# Nanobody mutants against a bacterial cytochrome c domain-containing protein

Target sequence: MATAWKVGSDIDAWCTRCKMSLGHTILAMVGGRPVRVRCNTCHGEHNYRGPAGADPRKGSWEPREVRERREAKPSVTSWEALLAGKDLSRARKYSAKETYAAEEVIQHPSFGIGLVQEVRGDKIQVAFKADVKTLVHGK

Starting nanobody (both chains are numbered sequentially): EVQLVESGGGLVQTGDSLRLSCAASGSIFSRNSMAWFRQAPGKQRELVARVSTTGTTGYADFAKVRFTISRDTAKQTVYLQMSSLRPEDTAVYYCAVIEGLLFYWGQGTQVTVSS

This is the structural model for those sequences.
């Protein structure tokens, strides 16, 4: 039973700025429940959120209710929006020997047209219509 | 578990400038491209601009001259600086995280440009 909670007490809570469960100081209570807290780490003040994010194994951190769904499915509109402003006829043929930068369009012999989204050292993350591939470059 | 908070929208006049801001969660911000999209009434949502984790930018044709996307890693914020606004720029502007082919959207901020 939580018998020590009052304004000024420490409490474990989800910090919406730090995105993790951390120690907080209670700033306000209503009806015996904490409602406002200050993160002892980033010093941000926000509404009290339980430490449900303390078990991030499933990412079930939800402030109110889980009625909105993360949009997880790709769509044709998303793919076409991703390529907006690109001249696909000028796609570079993919070769591991070539060096690429983000925002370049490539033509892969197996995967078709792709957009380089990120460059991470000797690898590039390329979005193709069906999925994302990590490819080597500059070899 | 993605949280995006847009701000900076409003009612402005033709020719005005406006800066939109989007605060994102830390790990999501540092690992993914960020973007601005817009949706005018009766139209499909369209890309305005995006920026990679290394700062490389891409723009839709209508935005290349008048709009600038930037990111501030220290503040975990992405910006859209809009200049020389026109009535056709009237739309809800959405911040997005691009994780591969998946788009995660903010709530949007209204920009209205009067003649």
């Amino acid at each position: 039973m939580a018998t020590a909670w009052k304004v000024g007490s420490d409490i474990d809570a989800w910090c919406t700025r730090c995105k993790m469960s951390l120690g907080h100081t209670i700033l306000a209570m209503v009806g015996g429940r904490p409602v406002r807290v200050r993160c002892n780490t980033c010093h941000g003040e926000h509404n009290y959120r339980g430490p449900a994010g303390a078990d991030p194994r499933k990412g079930s951190w939800e402030p109110r209710e889980v009625r909105e769904r993360r949009e997880a499915k790709p769509s044709v509109t998303s793919w076409e929006a991703l390529l907006a402003g690109k001249d696909l006829s000028r796609a570079r043929k993919y070769s591991a020997k070539e060096t690429y930068a983000a925002e370049e369009v490539i033509q892969h012999p197996s995967f078709g047209i792709g957009l380089v989204q990120e460059v991470r050292g000797d690898k590039i993350q390329v979005a193709f219509k069906a999925d994302v591939k990590t490819l080597v470059h500059g070899k | 578990e993605v949280q995006l908070v847009e701000s900076g929208g409003g009612l402005v006049q033709t020719g005005d400038s406006l800066r939109l801001s989007c605060a994102a969660s830390g790990s999501i911000f540092s690992r993914n491209s960020m973007a601005w999209f817009r949706q005018a009434p009766g139209k499909q949502r369209e890309l305005v601009a995006r920026v990679s984790t290394t700062g490389t930018t891409g723009y839709a044709d209508f935005a290349k001259v008048r709009f600038t996307i930037s990111r501030d890693t220290a503040k975990q914020t992405v910006y859209l600086q809009m200049s020389s606004l026109r009535p056709e720029d009237t739309a809800v502007y959405y911040c997005a995280v691009i994780e591969g082919l998946l788009f995660y959207w903010g709530q949007g901020t209204q920009v209205t440009v009067s003649s």

Every structure and binding outcome here is a computed prediction, and none comes from experiment.

## 1. S33T

Q: Is S33T, in the binder's CDR1, likely to strengthen binding over the starting design?

A: Yes, likely. The starting design has no reliable modelled placement on the target. The mutant has one, with T33 hydrogen bonding to target E118 through both backbone and side chain. Threonine keeps serine's hydroxyl and adds a methyl group, which may hold it in a useful orientation. S33T becomes the incumbent, the best design so far.

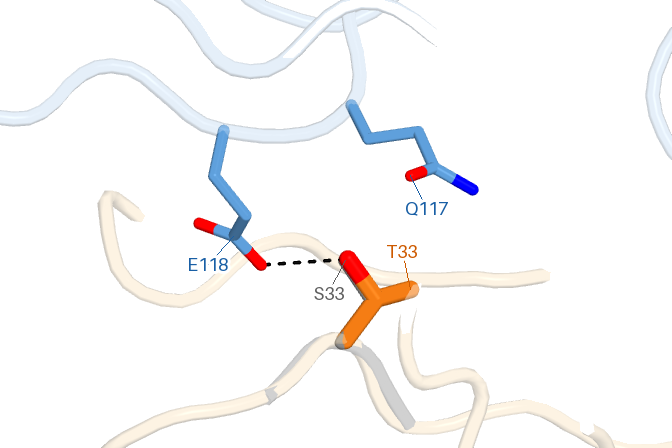
S33T near target Q117 and E118, with the old binder overlaid on the new pose (old side chain gray, new orange, target blue). In every panel, a dashed line is a polar contact in that particular model; the text counts only contacts that most of the models share.

## 2. F103Q

Q: Is F103Q, in CDR3, a predicted upgrade over the incumbent?

A: No, it is a downgrade. Binder F103 rests against S78, A81 and L82 on a target helix, and with glutamine the model finds no convincing pose. A flexible, polar amide is probably a poor substitute for an aromatic ring on this largely nonpolar patch. F103 stays.

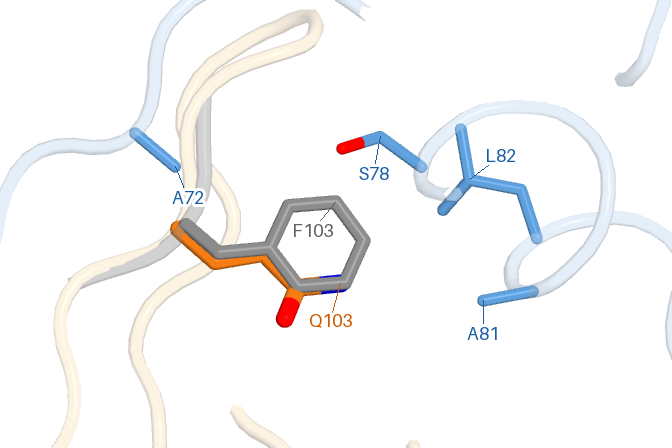
F103Q overlaid on the earlier pose, with target S78, A81 and L82.

## 3. G58A

Q: Is the CDR2 mutant G58A predicted to improve on the incumbent?

A: Yes, it is an improvement. Binder G58 only grazes target E103, a strand residue, whereas alanine packs against it. The added methyl plausibly fills a small gap. The binder also repositions, and its Y104 loses contact with target R70, so the effect may not be purely local. G58A is carried forward.

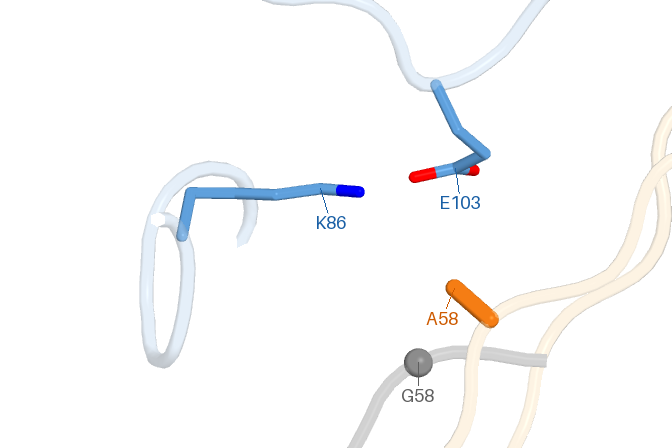
G58A with target K86 and E103.

## 4. G100L

Q: Would ordering G100L, a CDR3 mutant, be expected to give a better binder?

A: No, a far worse one is predicted. Binder G100 makes a backbone hydrogen bond to target Q117, and the leucine mutant cannot be placed reliably. A bulky hydrophobic side chain may crowd this spot or disfavor the loop shape that presents the bond. G100 stays.

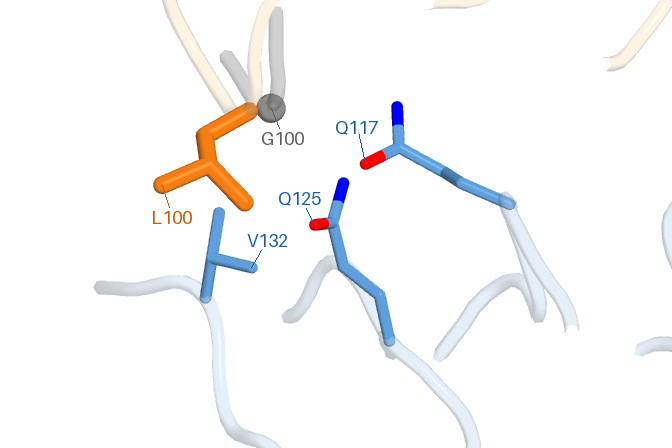
G100L overlaid on the earlier pose, with target Q117, Q125 and V132.

## 5. L102R

Q: Is L102R, in CDR3, likely to strengthen binding?

A: Yes, likely. Binder L102 lies against target P74, while the arginine has no consistent partner and the pose changes. The contacts do not explain the gain, although arginine generally suits a solvent-facing position better than leucine. L102R joins S33T and G58A in the incumbent.

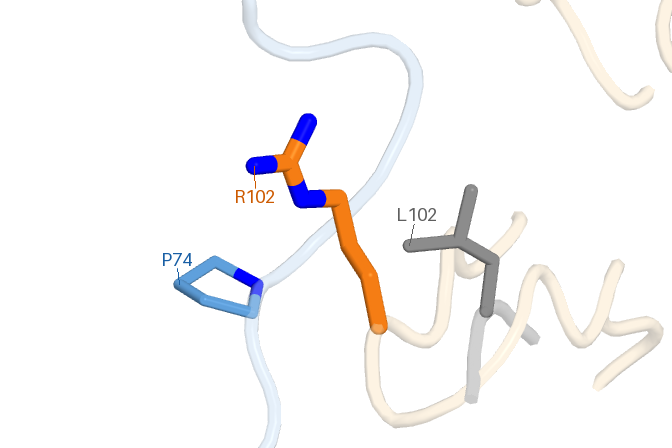
L102R with target P74.

## 6. R50V

Q: Is R50V, in CDR2, a predicted upgrade over the incumbent?

A: No, it is a large downgrade. Binder R50 forms a salt bridge with target E103, hydrogen bonds to the backbone of target L82 and packs against both, despite the nearby positive charge of target K86. Valine is short and uncharged and can supply neither polar interaction, which probably explains why no dependable pose remains. R50 stays.

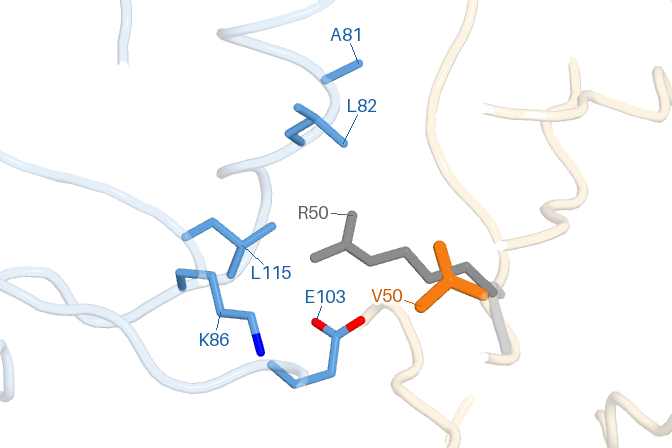
R50V overlaid on the earlier pose, with target L82, K86 and E103.

## 7. R50K

Q: Is R50K predicted to improve on the incumbent?

A: No, it is a long step backward. Lysine keeps the salt bridge to target E103 and the hydrogen bond to the L82 backbone, but no longer packs on L82. The binder moves, losing the hydrogen bonds from its R31 to target R120 and from its T33 to target E118. Charge alone seems insufficient, and arginine's reach and flat guanidinium group may matter too. R50 stays.

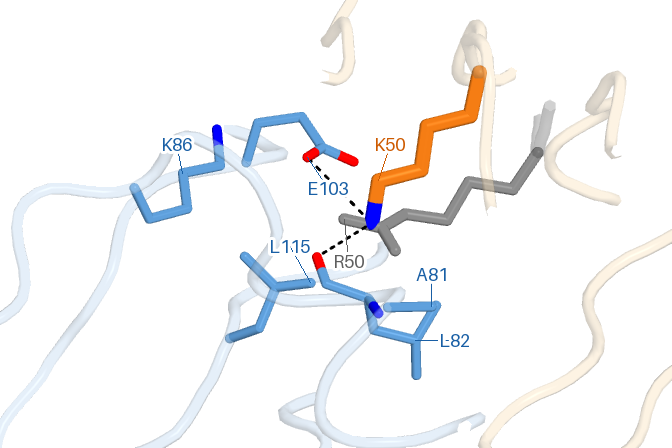
R50K with target L82, K86 and E103.

## 8. L101R+Y104H

Q: Would ordering L101R+Y104H, both in CDR3, be expected to give a better binder?

A: No, a worse one is predicted. Binder L101 packs against target W79 and D131. In the altered pose, R101 keeps W79, exchanges D131 for V132 and hydrogen bonds to the backbones of target F128 and K129. Binder Y104 only brushes target A72, and H104 has no lasting contact. The new hydrogen bonds do not yield a net gain, but the loss cannot be assigned to either mutation alone. Neither is kept.

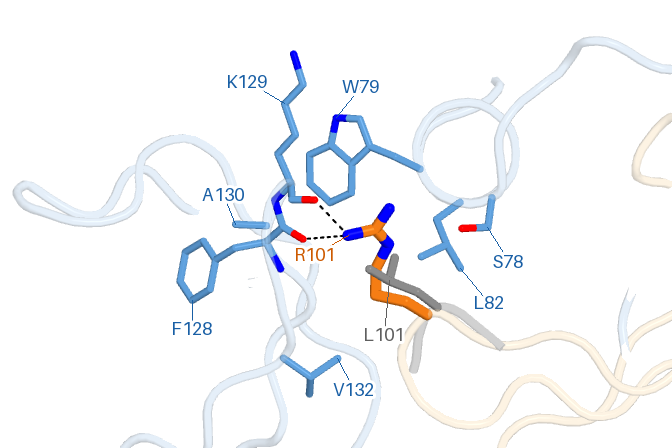
L101R with target W79, F128, K129 and V132, the old binder overlaid on the new pose.

## 9. R50L

Q: Is R50L likely to strengthen binding?

A: No, it probably weakens it greatly. Leucine offers more nonpolar surface than valine, yet this mutant also lacks a trustworthy pose. Hydrophobic bulk apparently cannot replace arginine's salt bridge to target E103 and hydrogen bond to the L82 backbone. The incumbent stands.

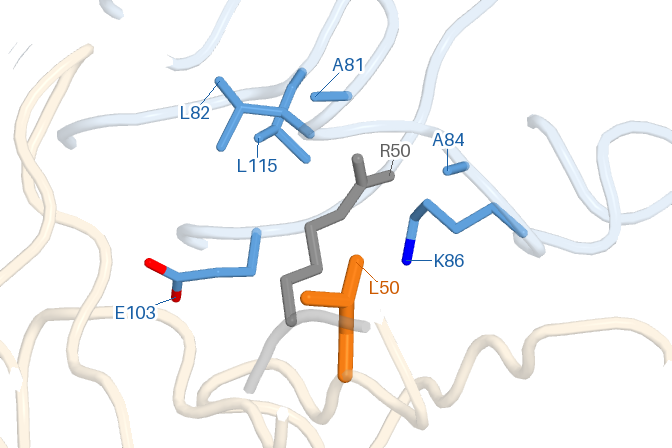
R50L with target L82, K86 and E103.

## 10. L101N

Q: Is L101N a predicted upgrade over the incumbent?

A: No, it is a steep downgrade. Asparagine still touches target D131 and hydrogen bonds to the F128 and K129 backbones, but gives up leucine's packing on target W79. The pose changes, and binder R31 and T33 lose their bonds to target R120 and E118. A small polar side chain seems a poor trade for nonpolar contact with tryptophan. L101 stays.

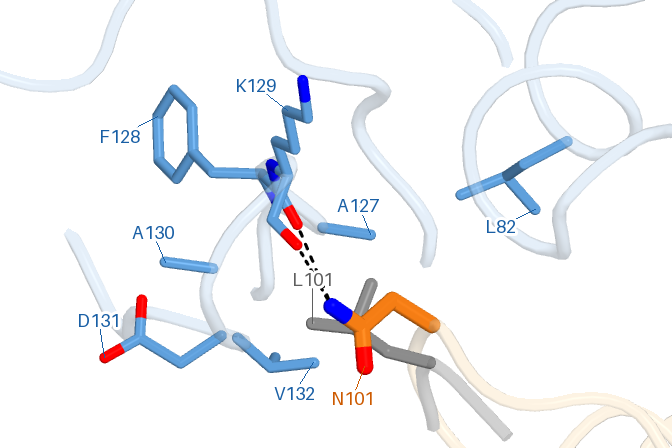
L101N with target F128, K129 and D131, the old binder overlaid on the new pose.

## 11. R50H

Q: Is R50H predicted to improve on the incumbent?

A: No, it is a major step backward, with no credible placement on the target. Histidine can hydrogen bond, but it is shorter than arginine and mostly uncharged at neutral pH. It probably cannot link target E103 and the L82 backbone as arginine does. R50 stays.

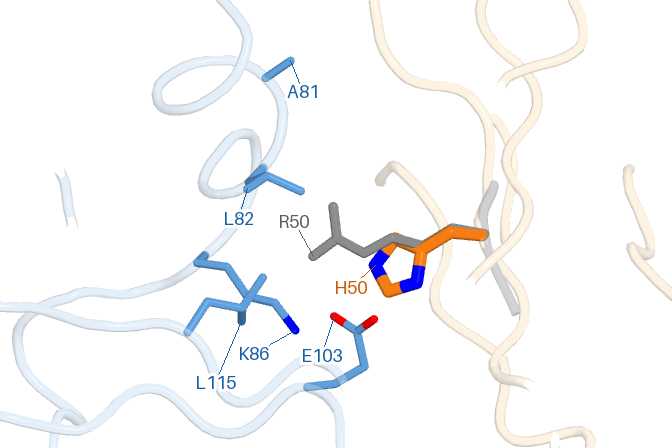
R50H overlaid on the earlier pose, with target L82, K86 and E103.

## 12. G100F

Q: Would ordering G100F be expected to give a better binder?

A: No, a much worse one is predicted. As with leucine, the model no longer settles on a pose, so glycine's backbone bond to target Q117 has no dependable counterpart. This strengthens the inference that large hydrophobic groups fit badly here in the incumbent. G100 stays.

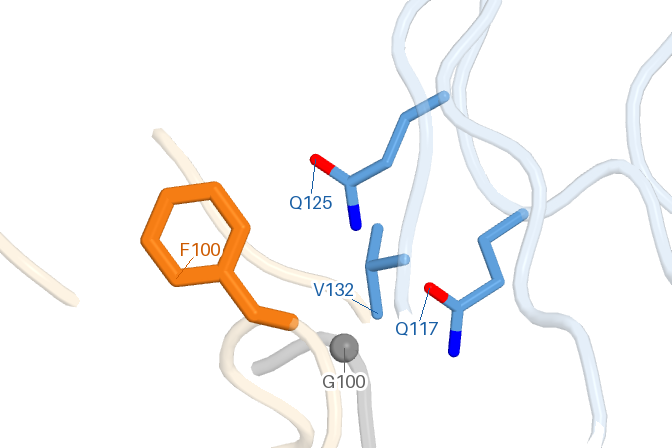
G100F overlaid on the earlier pose, with target Q117, Q125 and V132.

## 13. S52E

Q: Is S52E, in CDR2, likely to strengthen binding?

A: No, it probably weakens it sharply. Binder S52 makes only glancing contact with target A102, Q117 and E118, yet glutamate leaves the binder without a reliable pose. Repulsion is a plausible cause, since the new negative charge would sit near target E118 and E103. The mutation is dropped.

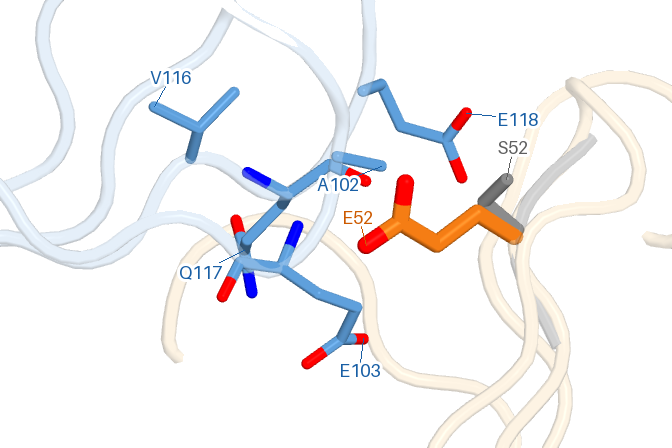
S52E overlaid on the earlier pose, with target A102, E103, Q117 and E118.

## 14. T53D+L101F

Q: Is T53D+L101F, spanning CDR2 and CDR3, a predicted upgrade over the incumbent?

A: No, it is a large downgrade. Binder T53 packs against target E118 and hydrogen bonds to it through backbone and side chain, while binder L101 contacts target W79 and D131. The double mutant has no convincing pose. Aspartate could repel E118, and phenylalanine could be too bulky for leucine's site, but the effects cannot be separated. Neither mutation is kept.

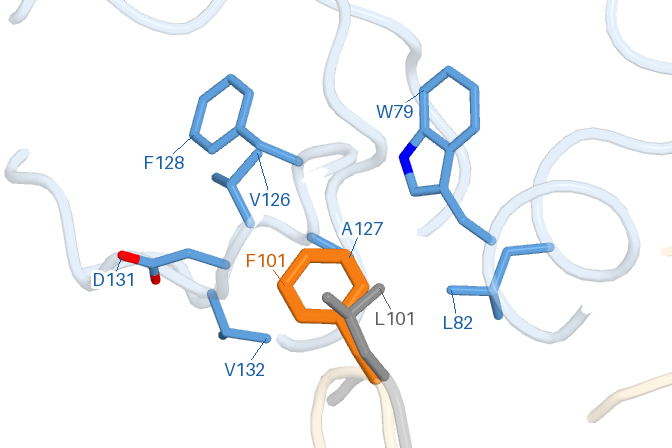
L101F overlaid on the earlier pose, with target W79, D131 and V132.

## 15. Y104K

Q: Is Y104K, in CDR3, predicted to improve on the incumbent?

A: No, it is roughly equal. Binder Y104 just skims target A72, and lysine finds no regular partner. Although the pose moves, exchanging a ring for a charged chain makes little difference, which suggests a peripheral position. The incumbent keeps Y104.

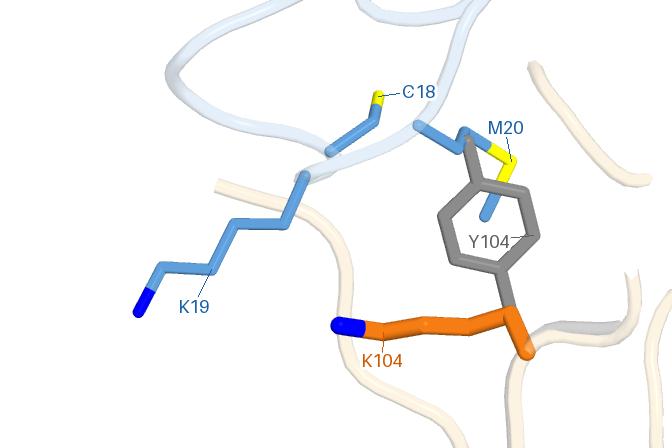
Y104K with target C18, K19 and M20, the old binder overlaid on the new pose.

## 16. R50G+F103Y

Q: Would ordering R50G+F103Y, spanning CDR2 and CDR3, be expected to give a better binder?

A: No, a far worse one is predicted, and it cannot be positioned with confidence. Glycine removes the side chain that engages target E103 and L82. Tyrosine adds a hydroxyl to the ring that rests on target S78 and L82. The earlier R50 mutants suggest that losing arginine could be enough, so little is learned about tyrosine. Both mutations are dropped.

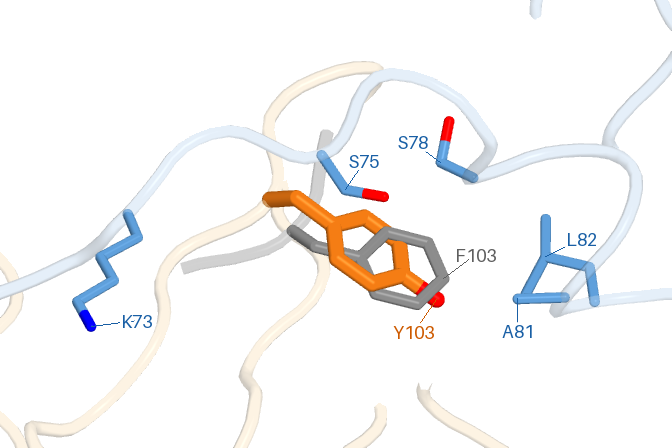
F103Y overlaid on the earlier pose, with target S78, A81 and L82.

## 17. S52L+E99K

Q: Is S52L+E99K, spanning CDR2 and CDR3, likely to strengthen binding?

A: Yes, likely. Where binder S52 lightly touches target A102, Q117 and E118, leucine packs against target E103, without the charge conflict glutamate could bring. Binder position 99 has no persistent contact as either glutamate or lysine, though reversing its charge could act at a distance. Neither mutation can be credited alone.

The binder repositions, bringing its framework L47 against target A84. Binder R31 and T33 lose their bonds to target R120 and E118, so these are evidently dispensable in this pose. Both mutations enter the incumbent.

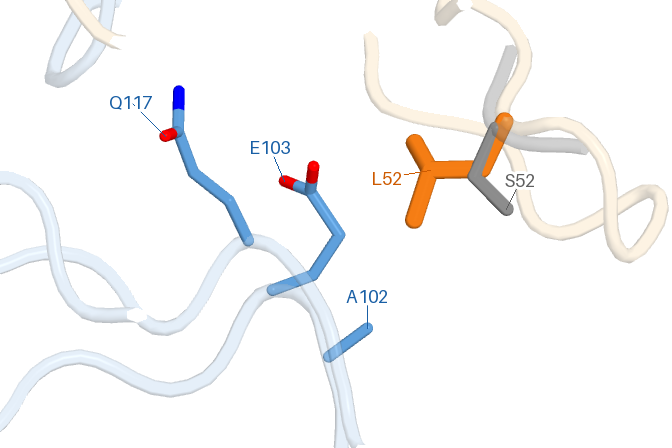
S52L with target A102, E103 and Q117, the old binder overlaid on the new pose.

## 18. G100Q

Q: Is G100Q a predicted upgrade over the incumbent?

A: No, it is a sideways move. Glycine's backbone bond to target Q117 gives way to slight contact between glutamine and target V132, and the pose changes. Binder T33 and F37 now pack on target L82 and V76, respectively, and binder Q44 hydrogen bonds to the target's K73 backbone. Binder L47 leaves target A84, while binder R50 loses both its salt bridge to E103 and its unfavorable closeness to K86.

These changes appear to balance. Position 100 can therefore hold a side chain, though glutamine's tolerance could reflect either its flexible, polar character or the newer incumbent. G100 is retained.

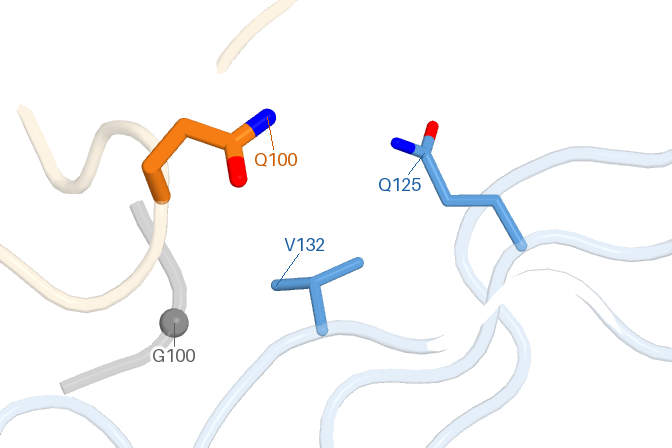
G100Q with target Q125 and V132, the old binder overlaid on the new pose.

## What this target wants from a binder

The best design overall is mutant 17, carrying S33T, S52L, G58A, E99K and L102R. It is predicted to bind far better than the start, and its interface is modelled with confidence.

Final sequence: EVQLVESGGGLVQTGDSLRLSCAASGSIFSRNTMAWFRQAPGKQRELVARVLTTGTTAYADFAKVRFTISRDTAKQTVYLQMSSLRPEDTAVYYCAVIKGLRFYWGQGTQVTVSS

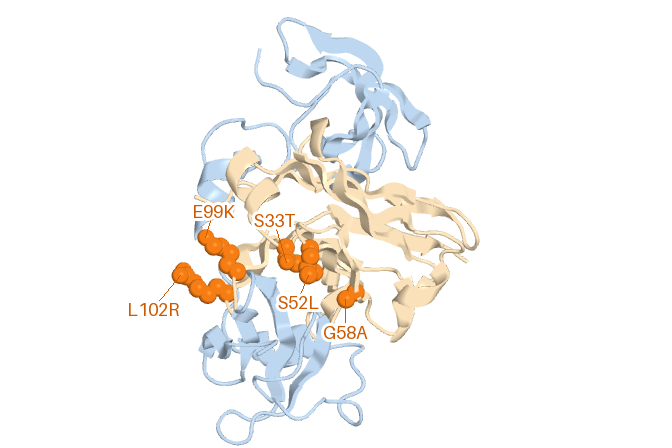
The whole final complex, with the target pale blue, the binder pale orange and side chains that differ from the start as orange spheres.

The predictions favor nonpolar side chains over the target's helical S78, W79, A81 and L82. Binder F103 covers S78, A81 and L82, while binder L101 packs on W79 and the strand residue D131 and bonds to S78 through its backbone. Binder I98, F37 and L47 add packing on target L82, A81 and A84, respectively. At the edge, framework Q107 hydrogen bonds to the target's S60 backbone.

They also favor arginine at binder position 50, linking target E103 to the L82 backbone, with L52 packed against E103. Every replacement of R50 fares far worse, even lysine. Glycine at binder position 100 supplies a backbone bond to target Q117, although glutamine does about as well in another pose. T33, A58 and R102 each help when introduced, but none is a main contact in the final model. Position 104 appears permissive.

The predictions argue against replacing R50, putting polar amides at binder positions 101 or 103, adding bulky hydrophobic groups at 100, and placing negative charge at 52, near the target's E103 and E118.